The starting design is a helical minibinder of 70 residues that rests its third and fourth helices against a bacterial oxidative damage protection protein.

Target sequence: MATLKCSRCGQEREAVTNVAFYTGDVKDKLMANACQVCWDEWIKMQIMIINEYRLNLMDPKTDEFLNKQVLAFFNLDGGAKQASVDYVPPEGAE

Starting design: SMEEMLKNFNPEVVKIFYKVEDALQNNASERELKRILKEIEDLADKVKMEDEKRVLGHLYFLVQQQLFSQ

Computed backbone of the complex, before any changes:
Amino acid sequence: MATLKCSRCGQEREAVTNVAFYTGDVKDKLMANACQVCWDEWIKMQIMIINEYRLNLMDPKTDEFLNKQVLAFFNLDGGAKQASVDYVPPEGAE
Amino acid sequence: SMEEMLKNFNPEVVKIFYKVEDALQNNASERELKRILKEIEDLADKVKMEDEKRVLGHLYFLVQQQLFSQ
């Protein structure tokens, strides 16, 4: 029963125990900073993002996009917060 | 197609693919869906092929979607 001060809600709550398919530095940041309550909210948000943007989960660019969104959701992106609202499709790279 | 892609996969990945399909079609319980999530997590740590990991990620999303739709 590990707790932490959640980077999103600011409350001392039970830490997330598994961050699914997030890996590497993103996983480390989430495990250190996300409470389980906010993680469940992120999962709901992630479902909406995938469906609304029709993201192709077989495309590695989807991983990069979702990594940016989850870090922004948890205030772990160092201030780069605008991209998630105005997202262009993964094939929209210039 | 998905069926052609699966022919070269670890048999455990193929098995969990059809287990997920069946669970979604039969409206599996919350408890069963959570068990399947755990199985997918454990399998993801064992597989080496990128395509296998991506299929597992997709299955994980589908189960999560069902679980949160109640």

The binder's Ile40, Ala44, Leu56 and Tyr60 gather around the target's loop residue Phe21, while Glu41 hydrogen-bonds to the target's Asn18. Along helix 4, Phe61, Gln64 and Phe68 cover a helical target surface that includes Ile43, Ile47 and Ile50, and Gln65 hydrogen-bonds to the target's Asn51. The binder's Arg54 forms a salt bridge with the target's Asp63.

All structures and binding effects here are a model's presumably reasonable estimates, not measurements. Each variant is made from the incumbent, the best design so far, and compared with it. Mutations always refer to the binder.

## Variant 1: the middle of helix 4

Leu56Ile and Tyr60Phe alter residues touching the target's Phe21, Phe61Gln replaces a ring lying on its Ile47, Ile50 and Leu57, and Gln64Glu puts a charge by its Ile43. With these in place, predicted binding is far weaker than for the starting design. The model finds no reliable placement for the binder. Polar and charged groups may suit this greasy surface poorly, but no mutation can be singled out.

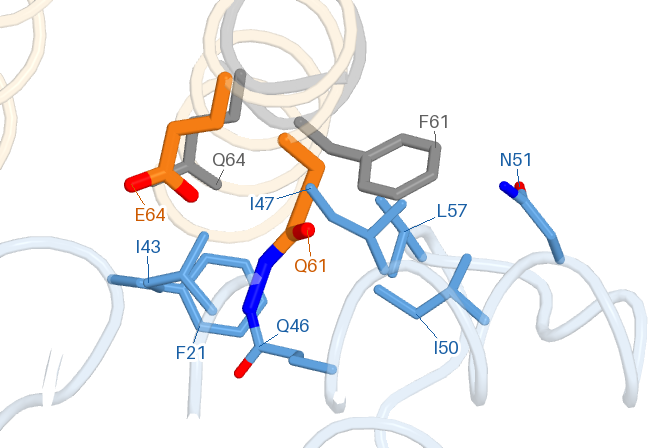
Phe61Gln and Gln64Glu near the target's Ile43, Ile47 and Ile50, with old side chains gray, new ones orange and target residues blue. Only one of the repeated predictions is pictured each time, with dashes for its possible hydrogen bonds; the discussion ignores those that don't recur across predictions.

## Variant 2: the aromatic residues

Leu56Ile now accompanies Tyr60Met, Phe61Ile and Phe68Ser, which remove rings from the target's Ala20 and Phe21, its Ile47, Ile50 and Leu57, and its Ile43, Lys44 and Ile47, respectively. Per the model, the set probably lowers affinity sharply. The pose becomes uncertain, perhaps because so much packing surface goes at once.

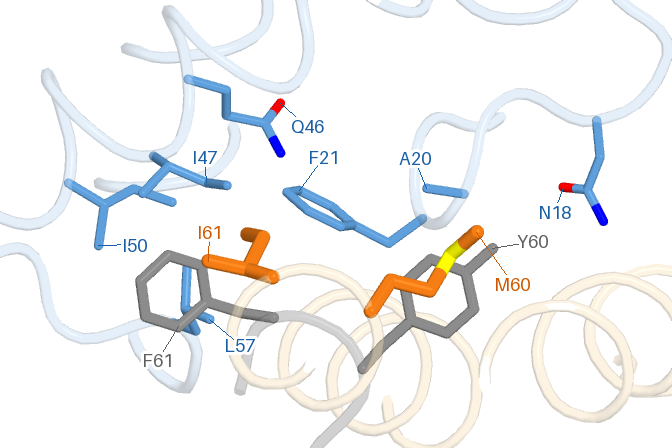
Phe61Ile and Tyr60Met with the target's Ala20, Phe21, Ile47, Ile50 and Leu57.

## Variant 3: early helix 4

Lys53Leu and Gly57Asn change residues that only graze the target's Phe21, and Tyr60Phe one that packs against it. Arg54Met replaces the arginine that lies on the target's Met58 and Pro60 and pairs with its Asp63. These changes are predicted to hurt binding badly, and no dependable pose emerges. Methionine cannot keep the salt bridge, which may be part of the cost.

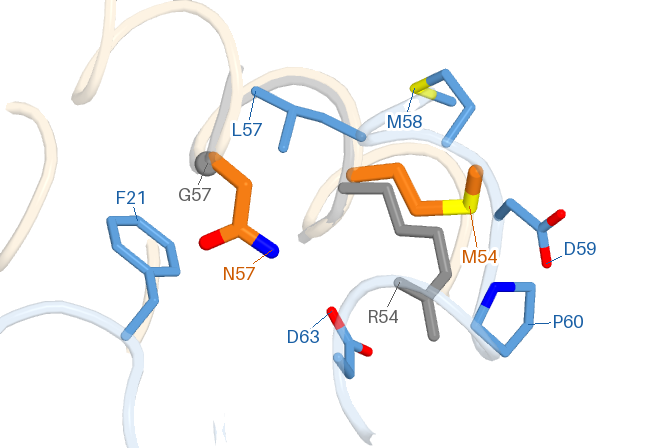
Arg54Met and Gly57Asn, laid onto the earlier design's pose, near the target's Phe21, Met58, Pro60 and Asp63.

## Variant 4: alanine at 41

Glu41Ala shortens the side chain that packs against and hydrogen-bonds to the target's Asn18. With it in place, modelled binding is far weaker than the incumbent's. Alanine just brushes the target's Asn18 and Phe21, suggesting that the glutamate's reach and hydrogen bond matter.

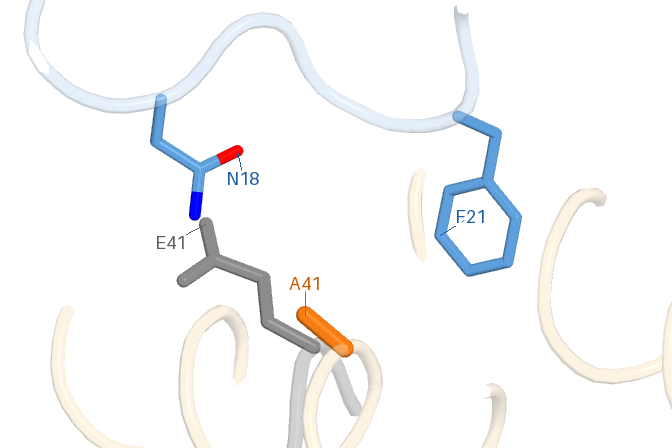
Glu41Ala beside the target's Asn18 and Phe21.

## Variant 5: isoleucine at 41

Glu41Ile swaps the same partner of the target's Asn18 for a branched hydrocarbon. Per the model, it probably lowers affinity. Isoleucine packs against the target's Ala20 and Phe21 instead, which apparently does not repay the lost polar contact.

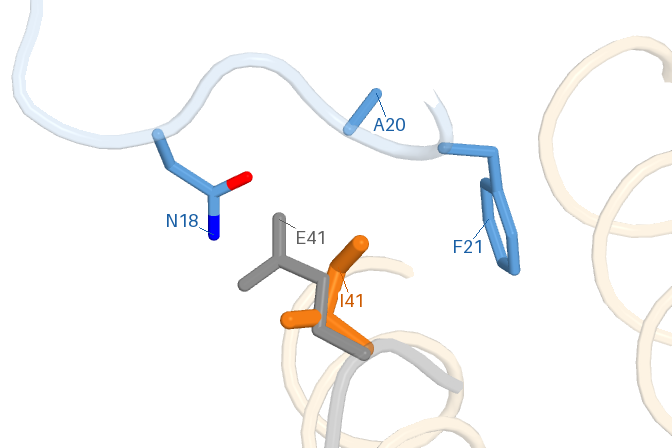
Glu41Ile with the target's Asn18, Ala20 and Phe21.

## Variant 6: alanine at 56

Leu56Ala trims a residue resting on the target's Phe21. The change is expected to hurt binding. Alanine still touches the ring, but a methyl group presumably covers it less well than leucine does.

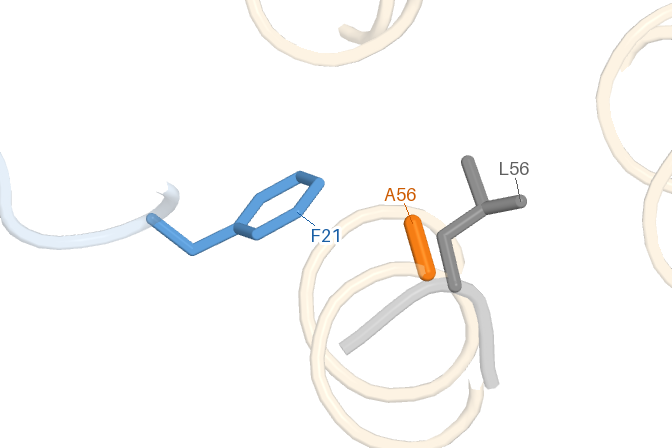
Leu56Ala next to the target's Phe21.

## Variant 7: arginine at 57

Gly57Arg adds a long, charged side chain where glycine hardly meets the target's Phe21. With it in place, predicted binding is stronger, and this variant becomes the incumbent. The arginine packs on the target's Phe21 and Leu57, hydrogen-bonds to that leucine's backbone and forms a salt bridge with the target's Asp63. It seems to fill a vacancy, its aliphatic stem suiting the hydrophobic residues and its charged tip the acid. Replacing glycine may also steady the helix.

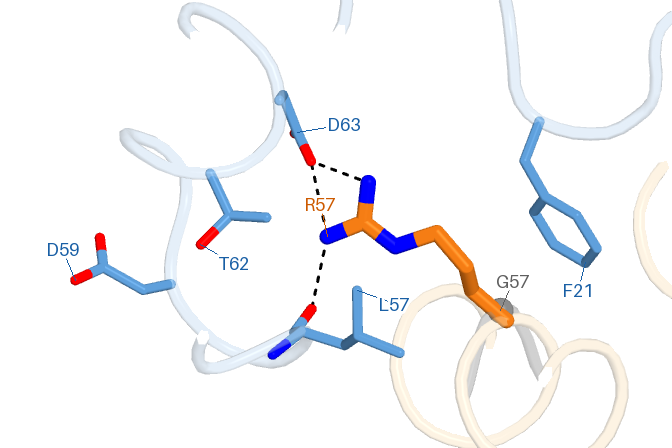
Gly57Arg among the target's Phe21, Leu57, Asp59, Thr62 and Asp63.

## Variant 8: both interface helices

With Arg57 carried forward, Glu41Met and Leu56Ile alter contacts with the target's Asn18 and Phe21, while Phe61Trp and Phe68Ser alter the rings flanking its Ile47. Per the model, these probably reduce affinity greatly. The binder has no convincing pose. Losing Glu41 fits the earlier results, though the other mutations may contribute.

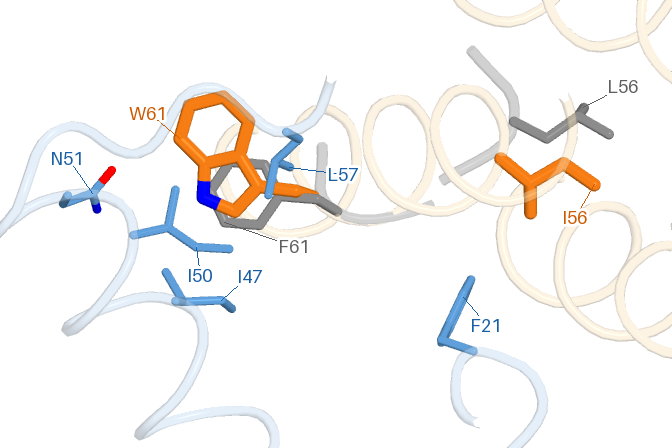
Phe61Trp and Leu56Ile with the target's Phe21, Ile47, Ile50 and Leu57.

## Variant 9: tryptophans and charges

Lys53Trp enlarges a residue skimming the target's Phe21, and Arg54Lys changes the partner of its Met58, Pro60 and Asp63. Phe61Trp and Phe68Asp replace the rings on its isoleucine-rich surface. The combination hurts computed binding.

Trp53 gains packing on the target's Phe21 and Thr23, and Lys54 keeps the salt bridge but leaves the target's Pro60. Trp61 loses the target's Ile47, the only residue Asp68 still packs against. Glu41 and Arg57 also stop packing on the target's Asn18 and Leu57, respectively. These scattered losses plausibly outweigh the gain.

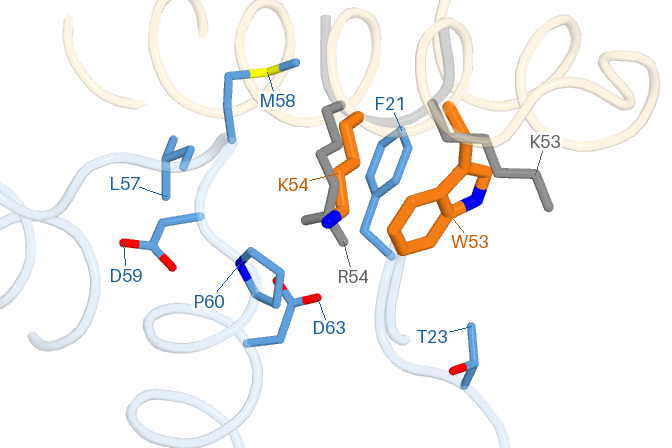
Arg54Lys and Lys53Trp near the target's Phe21, Thr23, Met58, Pro60 and Asp63.

## Variant 10: glycine at 41

Glu41Gly removes the side chain bonded to the target's Asn18. With it in place, predicted binding is weaker than the incumbent's. Glycine makes no lasting contact, and Arg57 no longer packs on the target's Leu57. The missing hydrogen bond is again the likely cause, although the contacts do not explain why alanine, tried before Arg57 was present, cost more.

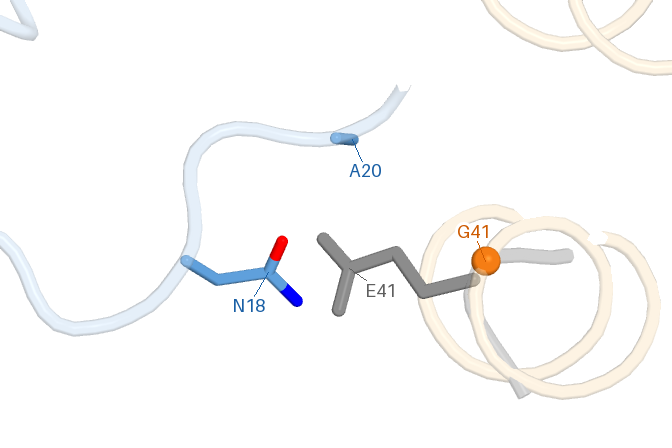
Glu41Gly near the target's Asn18 and Ala20.

## Variant 11: valine at 68

Phe68Val shrinks the residue spanning the target's Ile43, Lys44 and Ile47. Per the model, it probably boosts affinity, and it joins Arg57 in the new incumbent. Valine retains only the contact with the target's Ile47, so the contacts do not account for the gain. A compact hydrophobic group may simply sit more easily at this end of the helix.

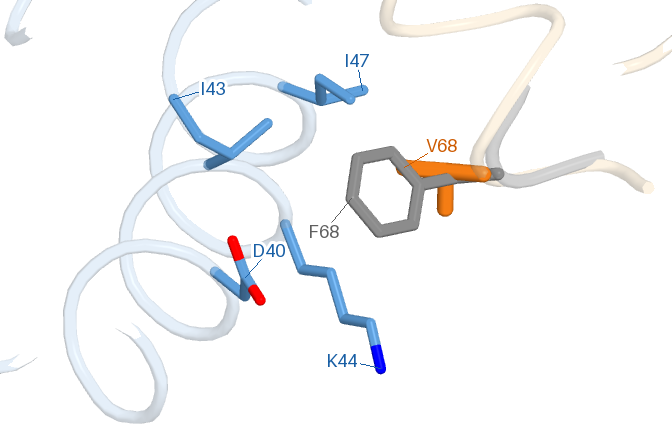
Phe68Val with the target's Asp40, Ile43, Lys44 and Ile47.

## Variant 12: charges across the interface

Ile40Glu and Tyr60Glu put acids at positions packing on the target's Phe21. Arg54Gly removes a salt bridge to its Asp63, and Gln64Arg changes the contact with its Ile43. These changes are predicted to hurt binding severely. The model cannot place the binder with confidence, and burying charges against an aromatic ring is one plausible reason among several.

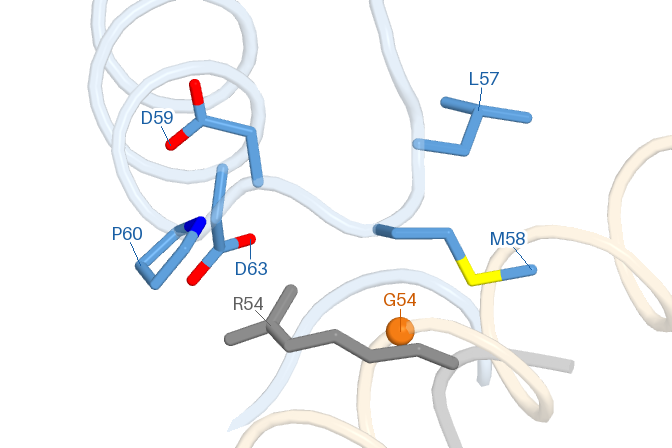
Arg54Gly near the target's Met58, Pro60 and Asp63.

## Variant 13: position 58 and sites off the interface

His58Tyr changes a residue lying on the target's Leu57, while Phe17Tyr, Met49Arg and Leu59Thr affect positions with no stable target contact. With these in place, modelled binding is stronger, and all are carried forward in the new incumbent.

Tyr58 covers the target's Met58 as well as its Leu57, and the other new residues stay off the interface. The binder's Glu50 also no longer sits near the target's like-charged Asp63. Broader packing and less repulsion could both help, but no mutation is tested separately.

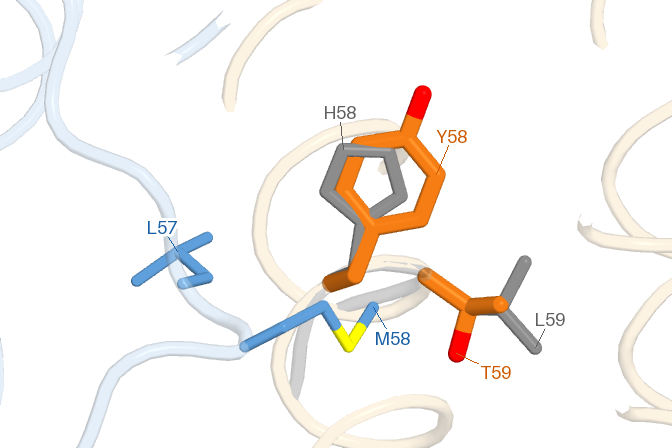
His58Tyr and Leu59Thr with the target's Leu57 and Met58.

## Variant 14: phenylalanine at 60

Tyr60Phe takes the hydroxyl off the ring lying against the target's Ala20 and Phe21. Per the model, it probably lowers affinity. Phenylalanine keeps both contacts, and Glu41 even gains packing on the target's Ala20, so the contacts leave the preference for tyrosine unexplained.

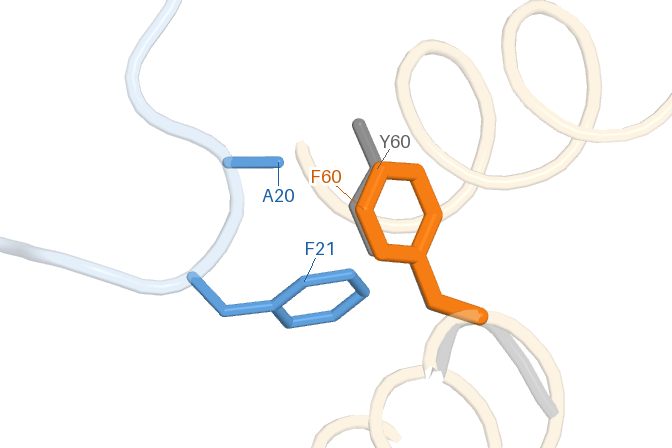
Tyr60Phe beside the target's Ala20 and Phe21.

## Variant 15: positions 10, 57, 58 and 60

Arg57Gln replaces a partner of the target's Phe21 and Asp63, Tyr58His restores histidine by its Leu57 and Met58, and Tyr60Lys changes the ring on its Ala20 and Phe21. Asn10Ser lies in a binder loop without persistent target contact. The set is expected to hurt binding greatly. No trustworthy pose results, perhaps because a salt bridge and aromatic packing are given up together.

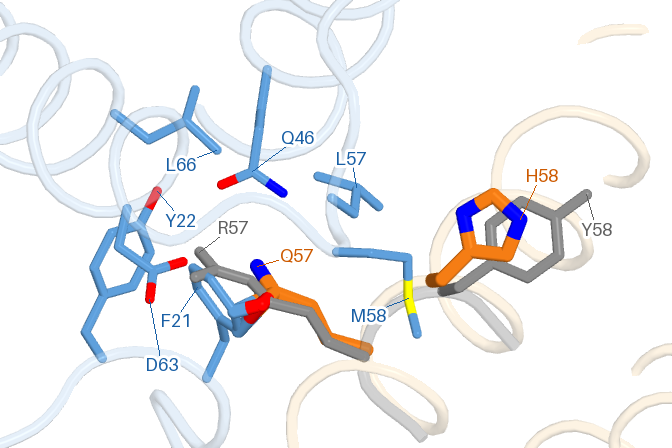
Arg57Gln and Tyr58His near the target's Phe21, Leu57, Met58 and Asp63.

## Variant 16: along helix 4

Arg57Leu and Tyr60Phe alter neighbors of the target's Phe21, the former also paired with its Asp63. Gln64Met and Val68Glu change contacts with its Ile43 and Ile47, respectively. With these in place, predicted binding is far weaker than the incumbent's.

The binder's Leu57 packs on the target's Phe21 and Leu57 but cannot form a salt bridge. Phe60 trades the target's Ala20 for its Ile43, Met64 moves to its Ile47, and Glu68 scarcely reaches that residue. Leu56 leaves the target's Phe21. On helix 3, Ala44 and Asp45 gain packing on the target's Ala20 and Asn18, respectively, and Glu41 exchanges its original hydrogen bond to that asparagine for one involving backbone. The binder appears to have shifted into a poorer fit.

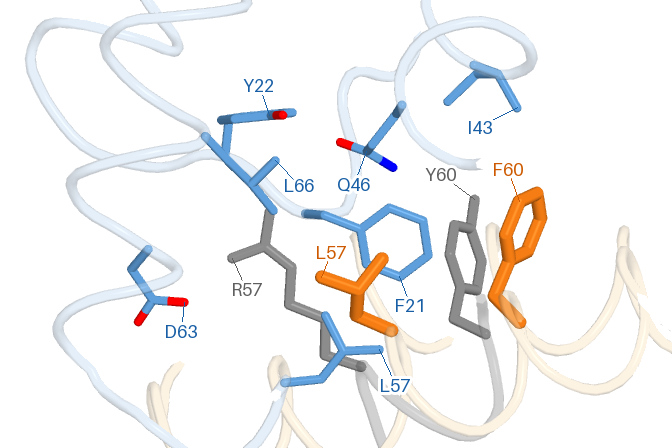
Arg57Leu and Tyr60Phe with the target's Phe21, Ile43, Leu57 and Asp63.

## What this target wants

The best design is variant 13, carrying Phe17Tyr, Met49Arg, Gly57Arg, His58Tyr, Leu59Thr and Phe68Val. It is predicted to bind far better than the starting design, with a confidently modelled interface.

Final design: SMEEMLKNFNPEVVKIYYKVEDALQNNASERELKRILKEIEDLADKVKREDEKRVLRYTYFLVQQQLVSQ

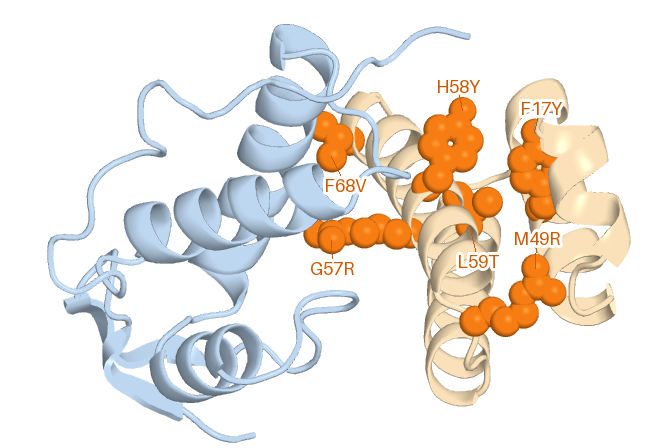
The final complex, with the target pale blue, the binder pale orange and side chains that differ from the start as orange spheres.

The predictions favor enclosing the target's Phe21 with the binder's Ile40, Ala44, Leu56, Arg57 and Tyr60, and holding the target's Asn18 with a hydrogen bond from Glu41. Single mutations support glutamate at 41, leucine over alanine at 56, arginine over glycine at 57 and tyrosine over phenylalanine at 60.

Around the target's Leu57, Met58 and Asp63, they favor salt bridges from Arg54 and Arg57, with Tyr58 packing alongside. On its isoleucine-rich surface, the best design keeps Phe61 and Gln64, hydrogen-bonds from Gln65 to the target's Asn51, and does better with valine than phenylalanine at 68. Support for the choices at 54, 58, 61 and 64 comes only from combined mutations, while Gln65 is untested.

The predictions argue against giving up Glu41 and, less directly, against removing the positive charges facing the target's Asp63 or putting acids on its hydrophobic patches. Extra hydrophobic contact is not reliably rewarded, especially when it displaces a hydrogen bond or salt bridge.